Biochemist: The design is an antibody Fv against a protein containing a transcriptional coactivator p15 (PC4) C-terminal domain.

Target: MPYDKGLDVETFKEVKEFNETRITIGVFSYNGGNKKLQLTRENLDQTGEWRFTKLGRMTKDEAKEIIPIMGRAIENM

Starting design: VH: EVKLVESGEGLVKPGGSLKLSCAASGFTFSSYHMSWVRQTPEKRLDWVAYILSSGSRTYYADTVKGRFTISRDNARNTLYLQMSSLKSEDTAMYYCTRKNTTYNILALDVWGTGTTVTVSS VL: DIVMTQSQKFMSTSVGDRVSVTCKASQNVDTYLAWYQQKSGQSPKVVIYSATRRYSGVPDRFTGSGSGTDFTLTISNVQSEDLAEYFCHQHRRVRSTFGGGTKLEIK

Co-folded model of the target and the binder:
Amino acid sequence: MPYDKGLDVETFKEVKEFNETRITIGVFSYNGGNKKLQLTRENLDQTGEWRFTKLGRMTKDEAKEIIPIMGRAIENM
Amino acid sequence: EVKLVESGEGLVKPGGSLKLSCAASGFTFSSYHMSWVRQTPEKRLDWVAYILSSGSRTYYADTVKGRFTISRDNARNTLYLQMSSLKSEDTAMYYCTRKNTTYNILALDVWGTGTTVTVSS
Amino acid sequence: DIVMTQSQKFMSTSVGDRVSVTCKASQNVDTYLAWYQQKSGQSPKVVIYSATRRYSGVPDRFTGSGSGTDFTLTISNVQSEDLAEYFCHQHRRVRSTFGGGTKLEIK
């Protein structure tokens, strides 16, 4: 079966915005399956649009800010 | 106590200039993106300008682009709006606002009391 | 620009009623939507953020719902202190926009 976005249920979402980047922590269940944690990164471009990019490496400060969000996400898994 | 206090109110003729200031206290100013929002006499809220926490980028509403300059001094915890070539449609209450970047909020959660700019002949 | 439309400029209500304020976005704004309350002579205050979440100190009779393009602020059991103007605000982009406002009045 090809991926069907309609079967992908988001049960948790929190966003932490930094200077020119933001990280979203989400929990998804596909087709009634196991809940999984997803981290995504977006960068702010010169036009004021947020563009998806690789999560890549996080700075210490990014990691410290994300830890409590991941804790809340796990409580929803 | 988290606080934003605007100053620089004025009555100005069309074509004139005015500089608004906003003093921030009670939070780490350099960690927050900041914005100016104005409220017209008809009570419409218009976003005016936005500046990143570092000051590295600024963004403007089309109606003010080229005439207004947002800036910040992180050492002095102060946000500025330099306005020039003022028009009657710039008449409004100007609010300094903080964008809350804490995990669950991304809204403008702190607003100053506002400062009035009046542009008339 | 993303246009935010609040189709009702005025709404009349009575204490104890349930009232719903609607807001429609011209484009998908996901959940990057906030509701602000403004009482006469005061600055706006955020009451709902992320479309559905109550800001700290906001009574649970305030409920936000919707995502994407259609949003609703519902006030159950309206109290006299809830009489204000309500604005929706999208901030999916830096170039954010407000709805035109809905003034809640006593009938």

How does it sit?

Structural biologist: CDR-H2 covers target Asn19, Glu20 and the Leu44–Gly48 stretch, CDR-H3 lies along target Glu14–Glu17, and VL reaches target Lys13, Arg22, Gly48 and Glu49. Numbering is sequential along each chain, and residues without VH or VL are the target's. Structures and outcomes alike are computed, not measured, with binding changes reflecting how a prediction model scores each interface.

Biochemist: What do VH p.Tyr103Gln, VH p.Asn104Val and VL p.Val94Asn do?

Structural biologist: They are expected to reduce affinity. VH Gln103 gives up the ring's packing on Lys16, Ile69 and Arg72, while VH Val104 still meets Glu14. VL Asn94 hydrogen-bonds to Trp50 but loses valine's Leu44 contact and Gly48 backbone bond.

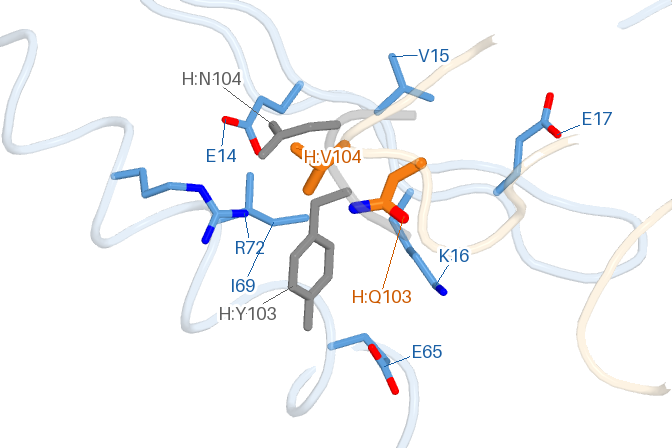
VH p.Tyr103Gln and p.Asn104Val near Glu14, Lys16, Ile69 and Arg72, with old side chains gray, new ones orange and target residues blue. Only one of the repeated predictions is pictured each time, with dashes for its possible hydrogen bonds; the discussion ignores those that don't recur across predictions.

Biochemist: And VH p.Thr58Ser with VL p.Arg93Asp?

Structural biologist: Predicted to be beneficial, so both carry forward. VL Asp93 trades a salt bridge with Glu49 for a hydrogen bond to the Trp50 backbone, which may suit a shorter side chain. VH position 58 has no steady contact either way.

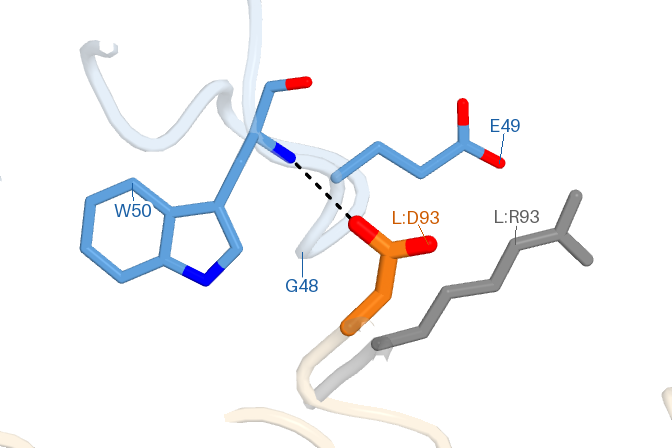
VL p.Arg93Asp beside Glu49 and Trp50.

Biochemist: What about adding VH p.Tyr59Met, VH p.Tyr103Lys and VL p.Thr31Tyr?

Structural biologist: That variant is far inferior by the score. VH Tyr59 lay across Leu44 and Gln46–Gly48 and hydrogen-bonded to the Asp45 backbone; methionine keeps only Gly48. The other positions have marginal contacts at most, so I suspect the lost tyrosine there.

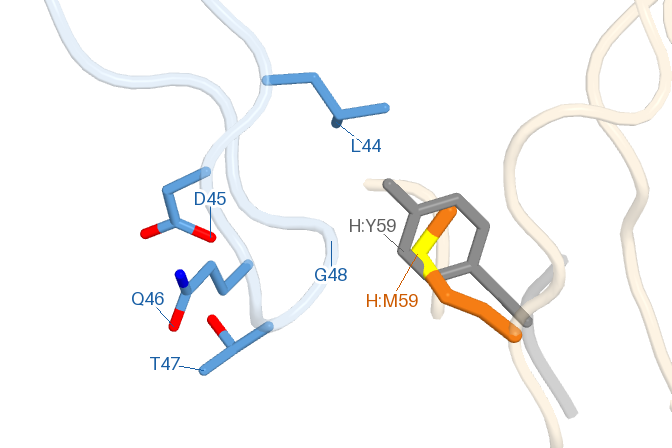
VH p.Tyr59Met against Leu44–Gly48.

Biochemist: VH p.Ser54Tyr, p.Thr101His and p.Leu106Tyr?

Structural biologist: Together they are predicted to be deleterious. VH His101 adds packing on Phe18, and VH Tyr106 bonds to the Val15 and Glu17 backbone, while VH Tyr54 replaces a hydrogen bond to Asn19 with packing. The added contacts leave the decline unexplained.

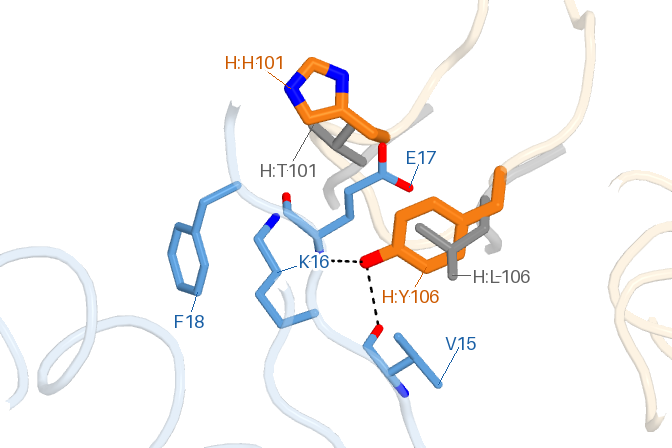
VH p.Leu106Tyr and p.Thr101His along Val15–Phe18.

Biochemist: How do VH p.Ser54Asn, VH p.Tyr103Asn and VL p.Thr31Ser fare?

Structural biologist: They are expected to enhance affinity, making this the best design so far. The contacts hardly show why: VH Asn54 loses serine's bond to Asn19, and the other two only graze Lys16 and Lys13. Elsewhere, the VL Arg92 backbone gains a bond to Arg22, but VL Asp30 loses its Lys13 salt bridge.

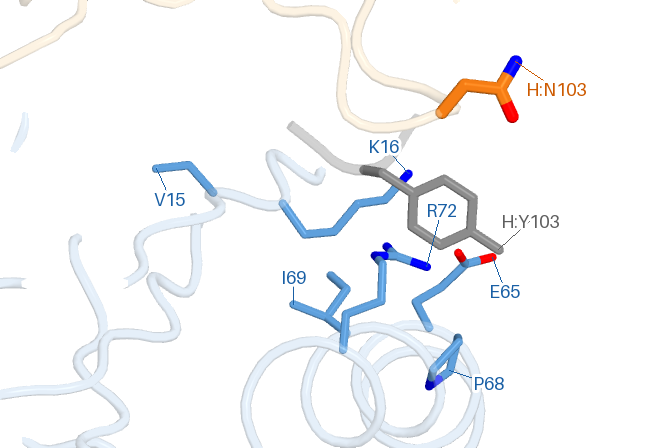
VH p.Tyr103Asn near Lys16, Ile69 and Arg72.

Biochemist: From there, VH p.Arg57Leu, p.Tyr59Glu and p.Leu106Ser?

Structural biologist: Predicted to be strongly deleterious, and the model cannot place the Fv reliably. The mutations remove VH Arg57, which paired with Glu20 and bonded to the Leu44 and Asp45 backbone, along with the VH Tyr59 ring and VH Leu106's contact with Val15. That is probably too many anchors at once.

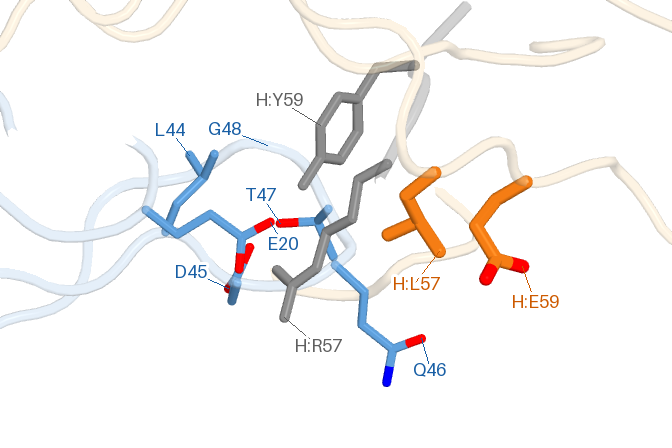
VH p.Arg57Leu and p.Tyr59Glu with Glu20 and Leu44–Gly48.

Biochemist: Take VH p.Leu52Gln, VH p.Tyr59Ile and VL p.Ser31Tyr.

Structural biologist: By the score, that is inferior to the best design so far. VH Gln52 gains hydrogen bonds to Asn19 and Glu20 but leaves Leu44, and VL Tyr31 packs on Lys13 and Val15. VH Ile59 merely brushes Thr47 and Gly48, which may outweigh those gains.

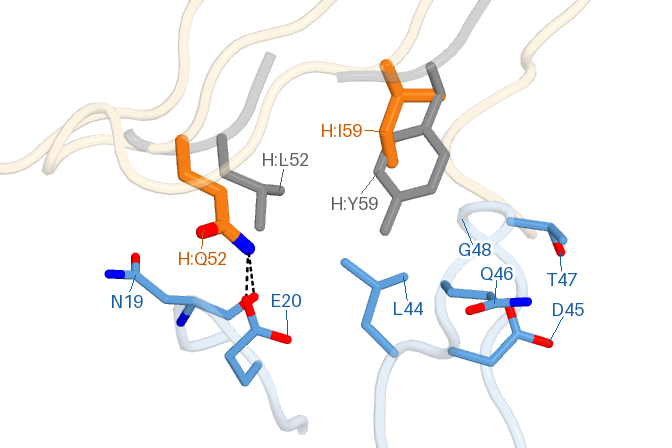
VH p.Tyr59Ile and p.Leu52Gln near Asn19, Glu20 and Leu44–Gly48.

Biochemist: VH p.Ser56Ile with VL p.Asp93Gln?

Structural biologist: The pair is expected to reduce affinity. VL Gln93 keeps aspartate's contacts with Glu49 and Trp50, so the likelier cause is VH Ile56, which lacks the hydroxyl that bonded to Glu20.

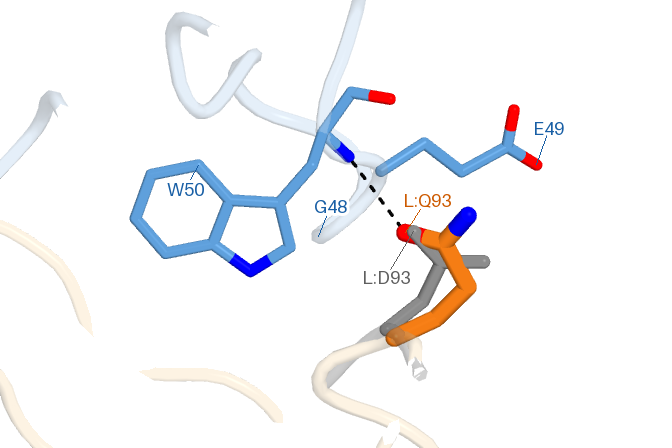
VL p.Asp93Gln beside Glu49 and Trp50.

Biochemist: What happens with VH p.Thr101Asp and p.Leu106Val?

Structural biologist: The prediction is deleterious. VH Asp101 retains the backbone bond to Lys16 but puts a negative charge beside Glu17, and the shorter VH Val106 scarcely reaches Val15. Repulsion and looser packing could both contribute.

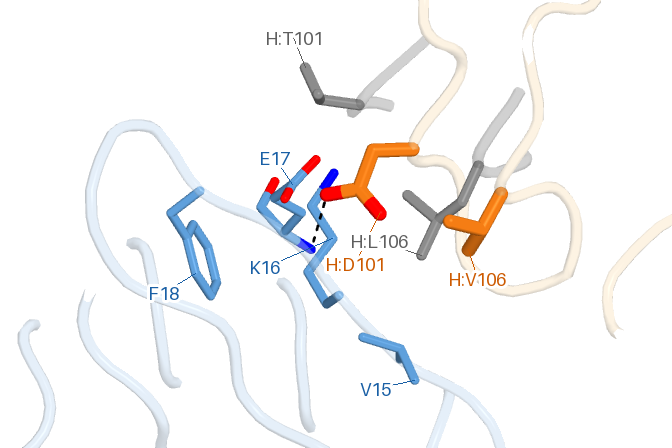
VH p.Thr101Asp and p.Leu106Val along Val15–Phe18.

Biochemist: And VH p.Asn100Glu, VH p.Leu108Met and VL p.Thr52Ser?

Structural biologist: Predicted to be neutral, and not retained. None of these positions steadily touches the target, before or after.

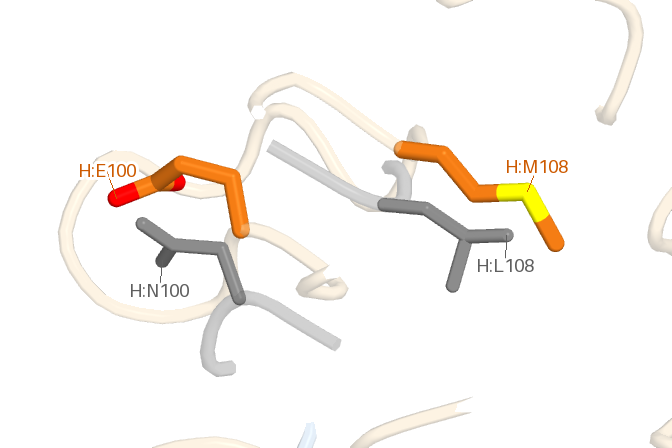
VH p.Asn100Glu and p.Leu108Met, with no target residue close enough to draw.

Biochemist: What if VH p.Asn54Ser and VL p.Asp93Arg restore two starting residues?

Structural biologist: Affinity is expected to fall. The Asn19 hydrogen bonds and Glu49 salt bridge return, but the bonds from VL Asp93 to Trp50 and VL Arg92 to Arg22 disappear. Perhaps those CDR-L3 bonds matter more, though the two reversions cannot be separated.

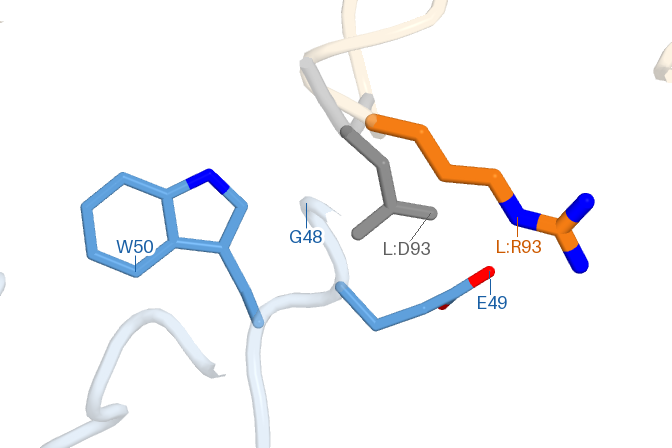
VL p.Asp93Arg beside Glu49 and Trp50.

Biochemist: VH p.Tyr59Trp with p.Leu106Gly?

Structural biologist: Inferior by the score. VH Trp59 preserves much of the ring packing, but bonds to the backbone of Gln46 instead of Asp45. VH Gly106 has no side chain to cover Val15, so either change could be responsible.

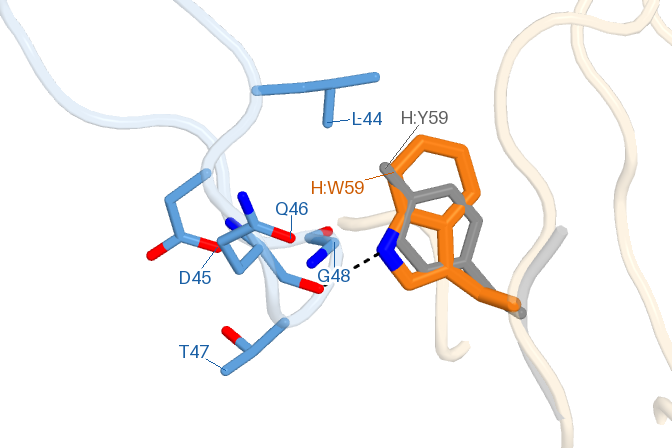
VH p.Tyr59Trp against Leu44–Gly48.

Biochemist: How about VH p.Ser56Arg and VL p.Tyr32Asn?

Structural biologist: They are predicted to be deleterious. Despite its complementary charge, VH Arg56 only skims Glu20, where serine made a hydrogen bond. VL Asn32 seems too short to replace tyrosine's packing on Val15 and Arg22 or its bond to Arg22.

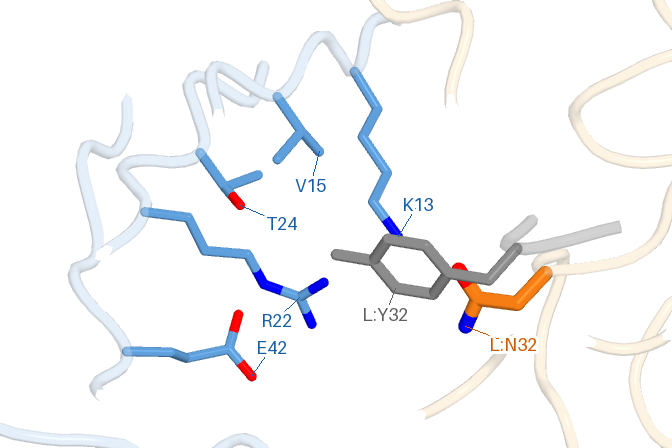
VL p.Tyr32Asn near Val15 and Arg22.

Biochemist: VH p.Tyr59Asn and p.Thr101Glu?

Structural biologist: These are expected to reduce affinity sharply. VH Asn59 loses the Asp45 bond and barely reaches Gln46–Gly48. VH Glu101 holds the Lys16 backbone bond but stops packing on Glu17, possibly because like charges repel.

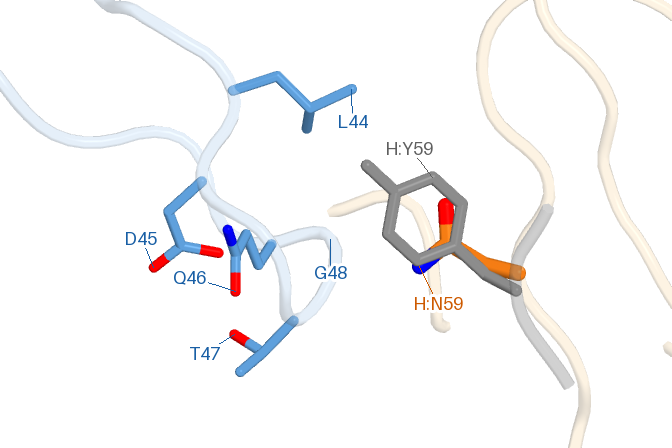
VH p.Tyr59Asn against Leu44–Gly48.

Biochemist: What of VH p.Phe29Leu, p.Ser53Ala and p.Asn100Glu?

Structural biologist: This variant is superior by the score and becomes the best design so far. VH Ala53 bonds to Asn19 through its backbone, needing no hydroxyl, while VH positions 29 and 100 stay clear of the target. VH His33 and VH Tyr50 gain hydrogen bonds to Glu17, so the benefit may be indirect.

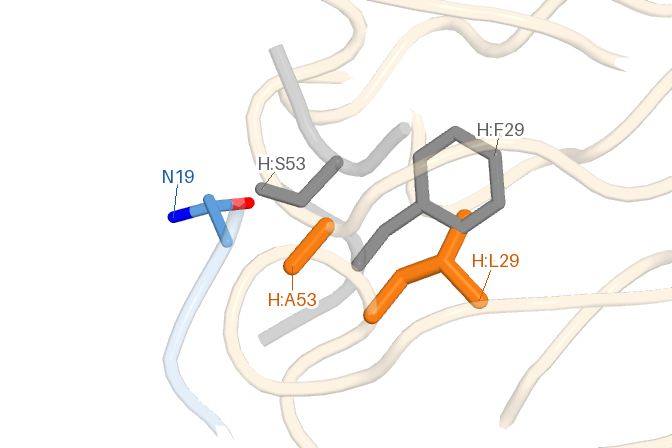
VH p.Ser53Ala and p.Phe29Leu, shown with Asn19.

Biochemist: On that background, VH p.Leu52Phe, p.Tyr59Met and p.Lys99Thr?

Structural biologist: The predicted effect is strongly deleterious. VH Phe52 extends packing from Asn19 to Glu20 and Leu44, but VH Thr99 forfeits the Glu17 salt bridge, and VH Met59 loses the Asp45 bond and only brushes the loop. Those losses probably dominate.

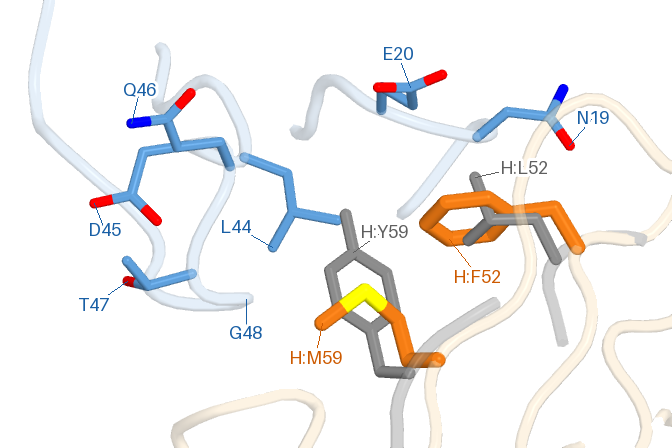
VH p.Tyr59Met and p.Leu52Phe near Asn19, Glu20 and Leu44–Gly48.

Biochemist: And VH p.Ala53Asn with p.Tyr59Lys?

Structural biologist: A large drop in affinity is expected. VH Asn53 still bonds to Asn19, but VH Lys59 offers a Gln46 backbone bond without the ring's packing. VH His33 also loses hold of Glu17 and Phe18.

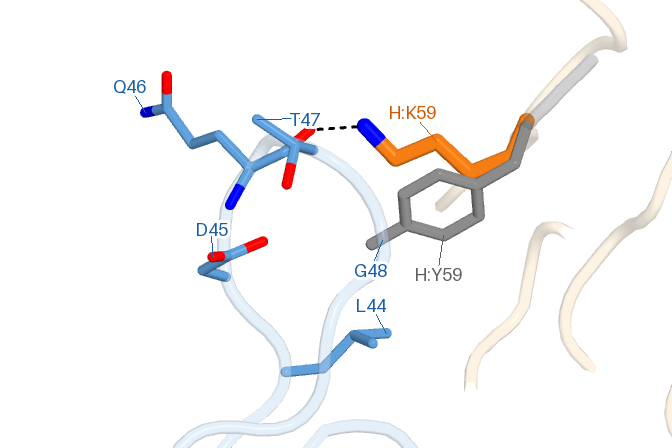
VH p.Tyr59Lys against Leu44–Gly48.

Biochemist: Which design is best overall?

Structural biologist: The one carrying VH p.Phe29Leu, p.Ser53Ala, p.Ser54Asn, p.Thr58Ser, p.Asn100Glu and p.Tyr103Asn, with VL p.Thr31Ser and p.Arg93Asp. It is far superior to the start by the score, with a confidently predicted interface.

Final design: VH: EVKLVESGEGLVKPGGSLKLSCAASGFTLSSYHMSWVRQTPEKRLDWVAYILANGSRSYYADTVKGRFTISRDNARNTLYLQMSSLKSEDTAMYYCTRKETTNNILALDVWGTGTTVTVSS VL: DIVMTQSQKFMSTSVGDRVSVTCKASQNVDSYLAWYQQKSGQSPKVVIYSATRRYSGVPDRFTGSGSGTDFTLTISNVQSEDLAEYFCHQHRDVRSTFGGGTKLEIK

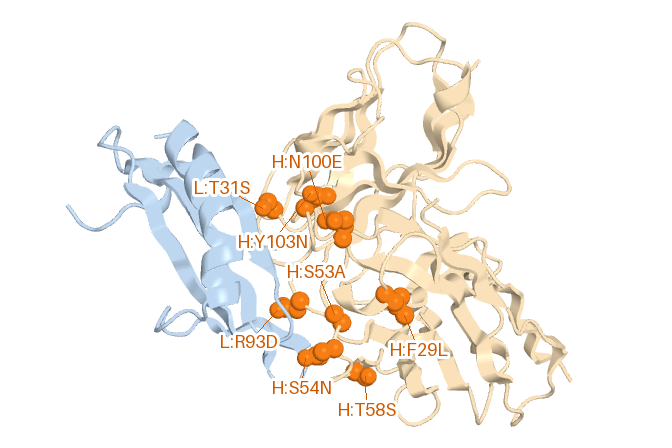
The final complex, with the target pale blue, the binder pale orange and side chains that differ from the start as orange spheres.

Biochemist: So what does this target want from a binder?

Structural biologist: Mutations came in groups, so individual roles are inferred. The predictions favor tyrosine at VH 59, spanning Leu44–Gly48 and bonding to the Asp45 backbone; every variant replacing it scores lower. They favor positive charges and hydrogen-bond donors at the glutamates: VH Arg57 and VH Ser56 for Glu20, and VH Lys99, VH His33 and VH Tyr50 for Glu17. Val15 suits hydrophobic cover from VH Leu106 and VL Tyr32, which also holds Arg22. VL Val94 fits against Leu44 and Gly48, and VL Asp93 bonds to the Trp50 backbone.

The predictions disfavor acids at VH 101 beside Glu17, shrinking VH 106, and enlarging VH Ser56. Extra contacts alone do not ensure a better score: the favored variants leave those anchors intact and adjust the residues around them.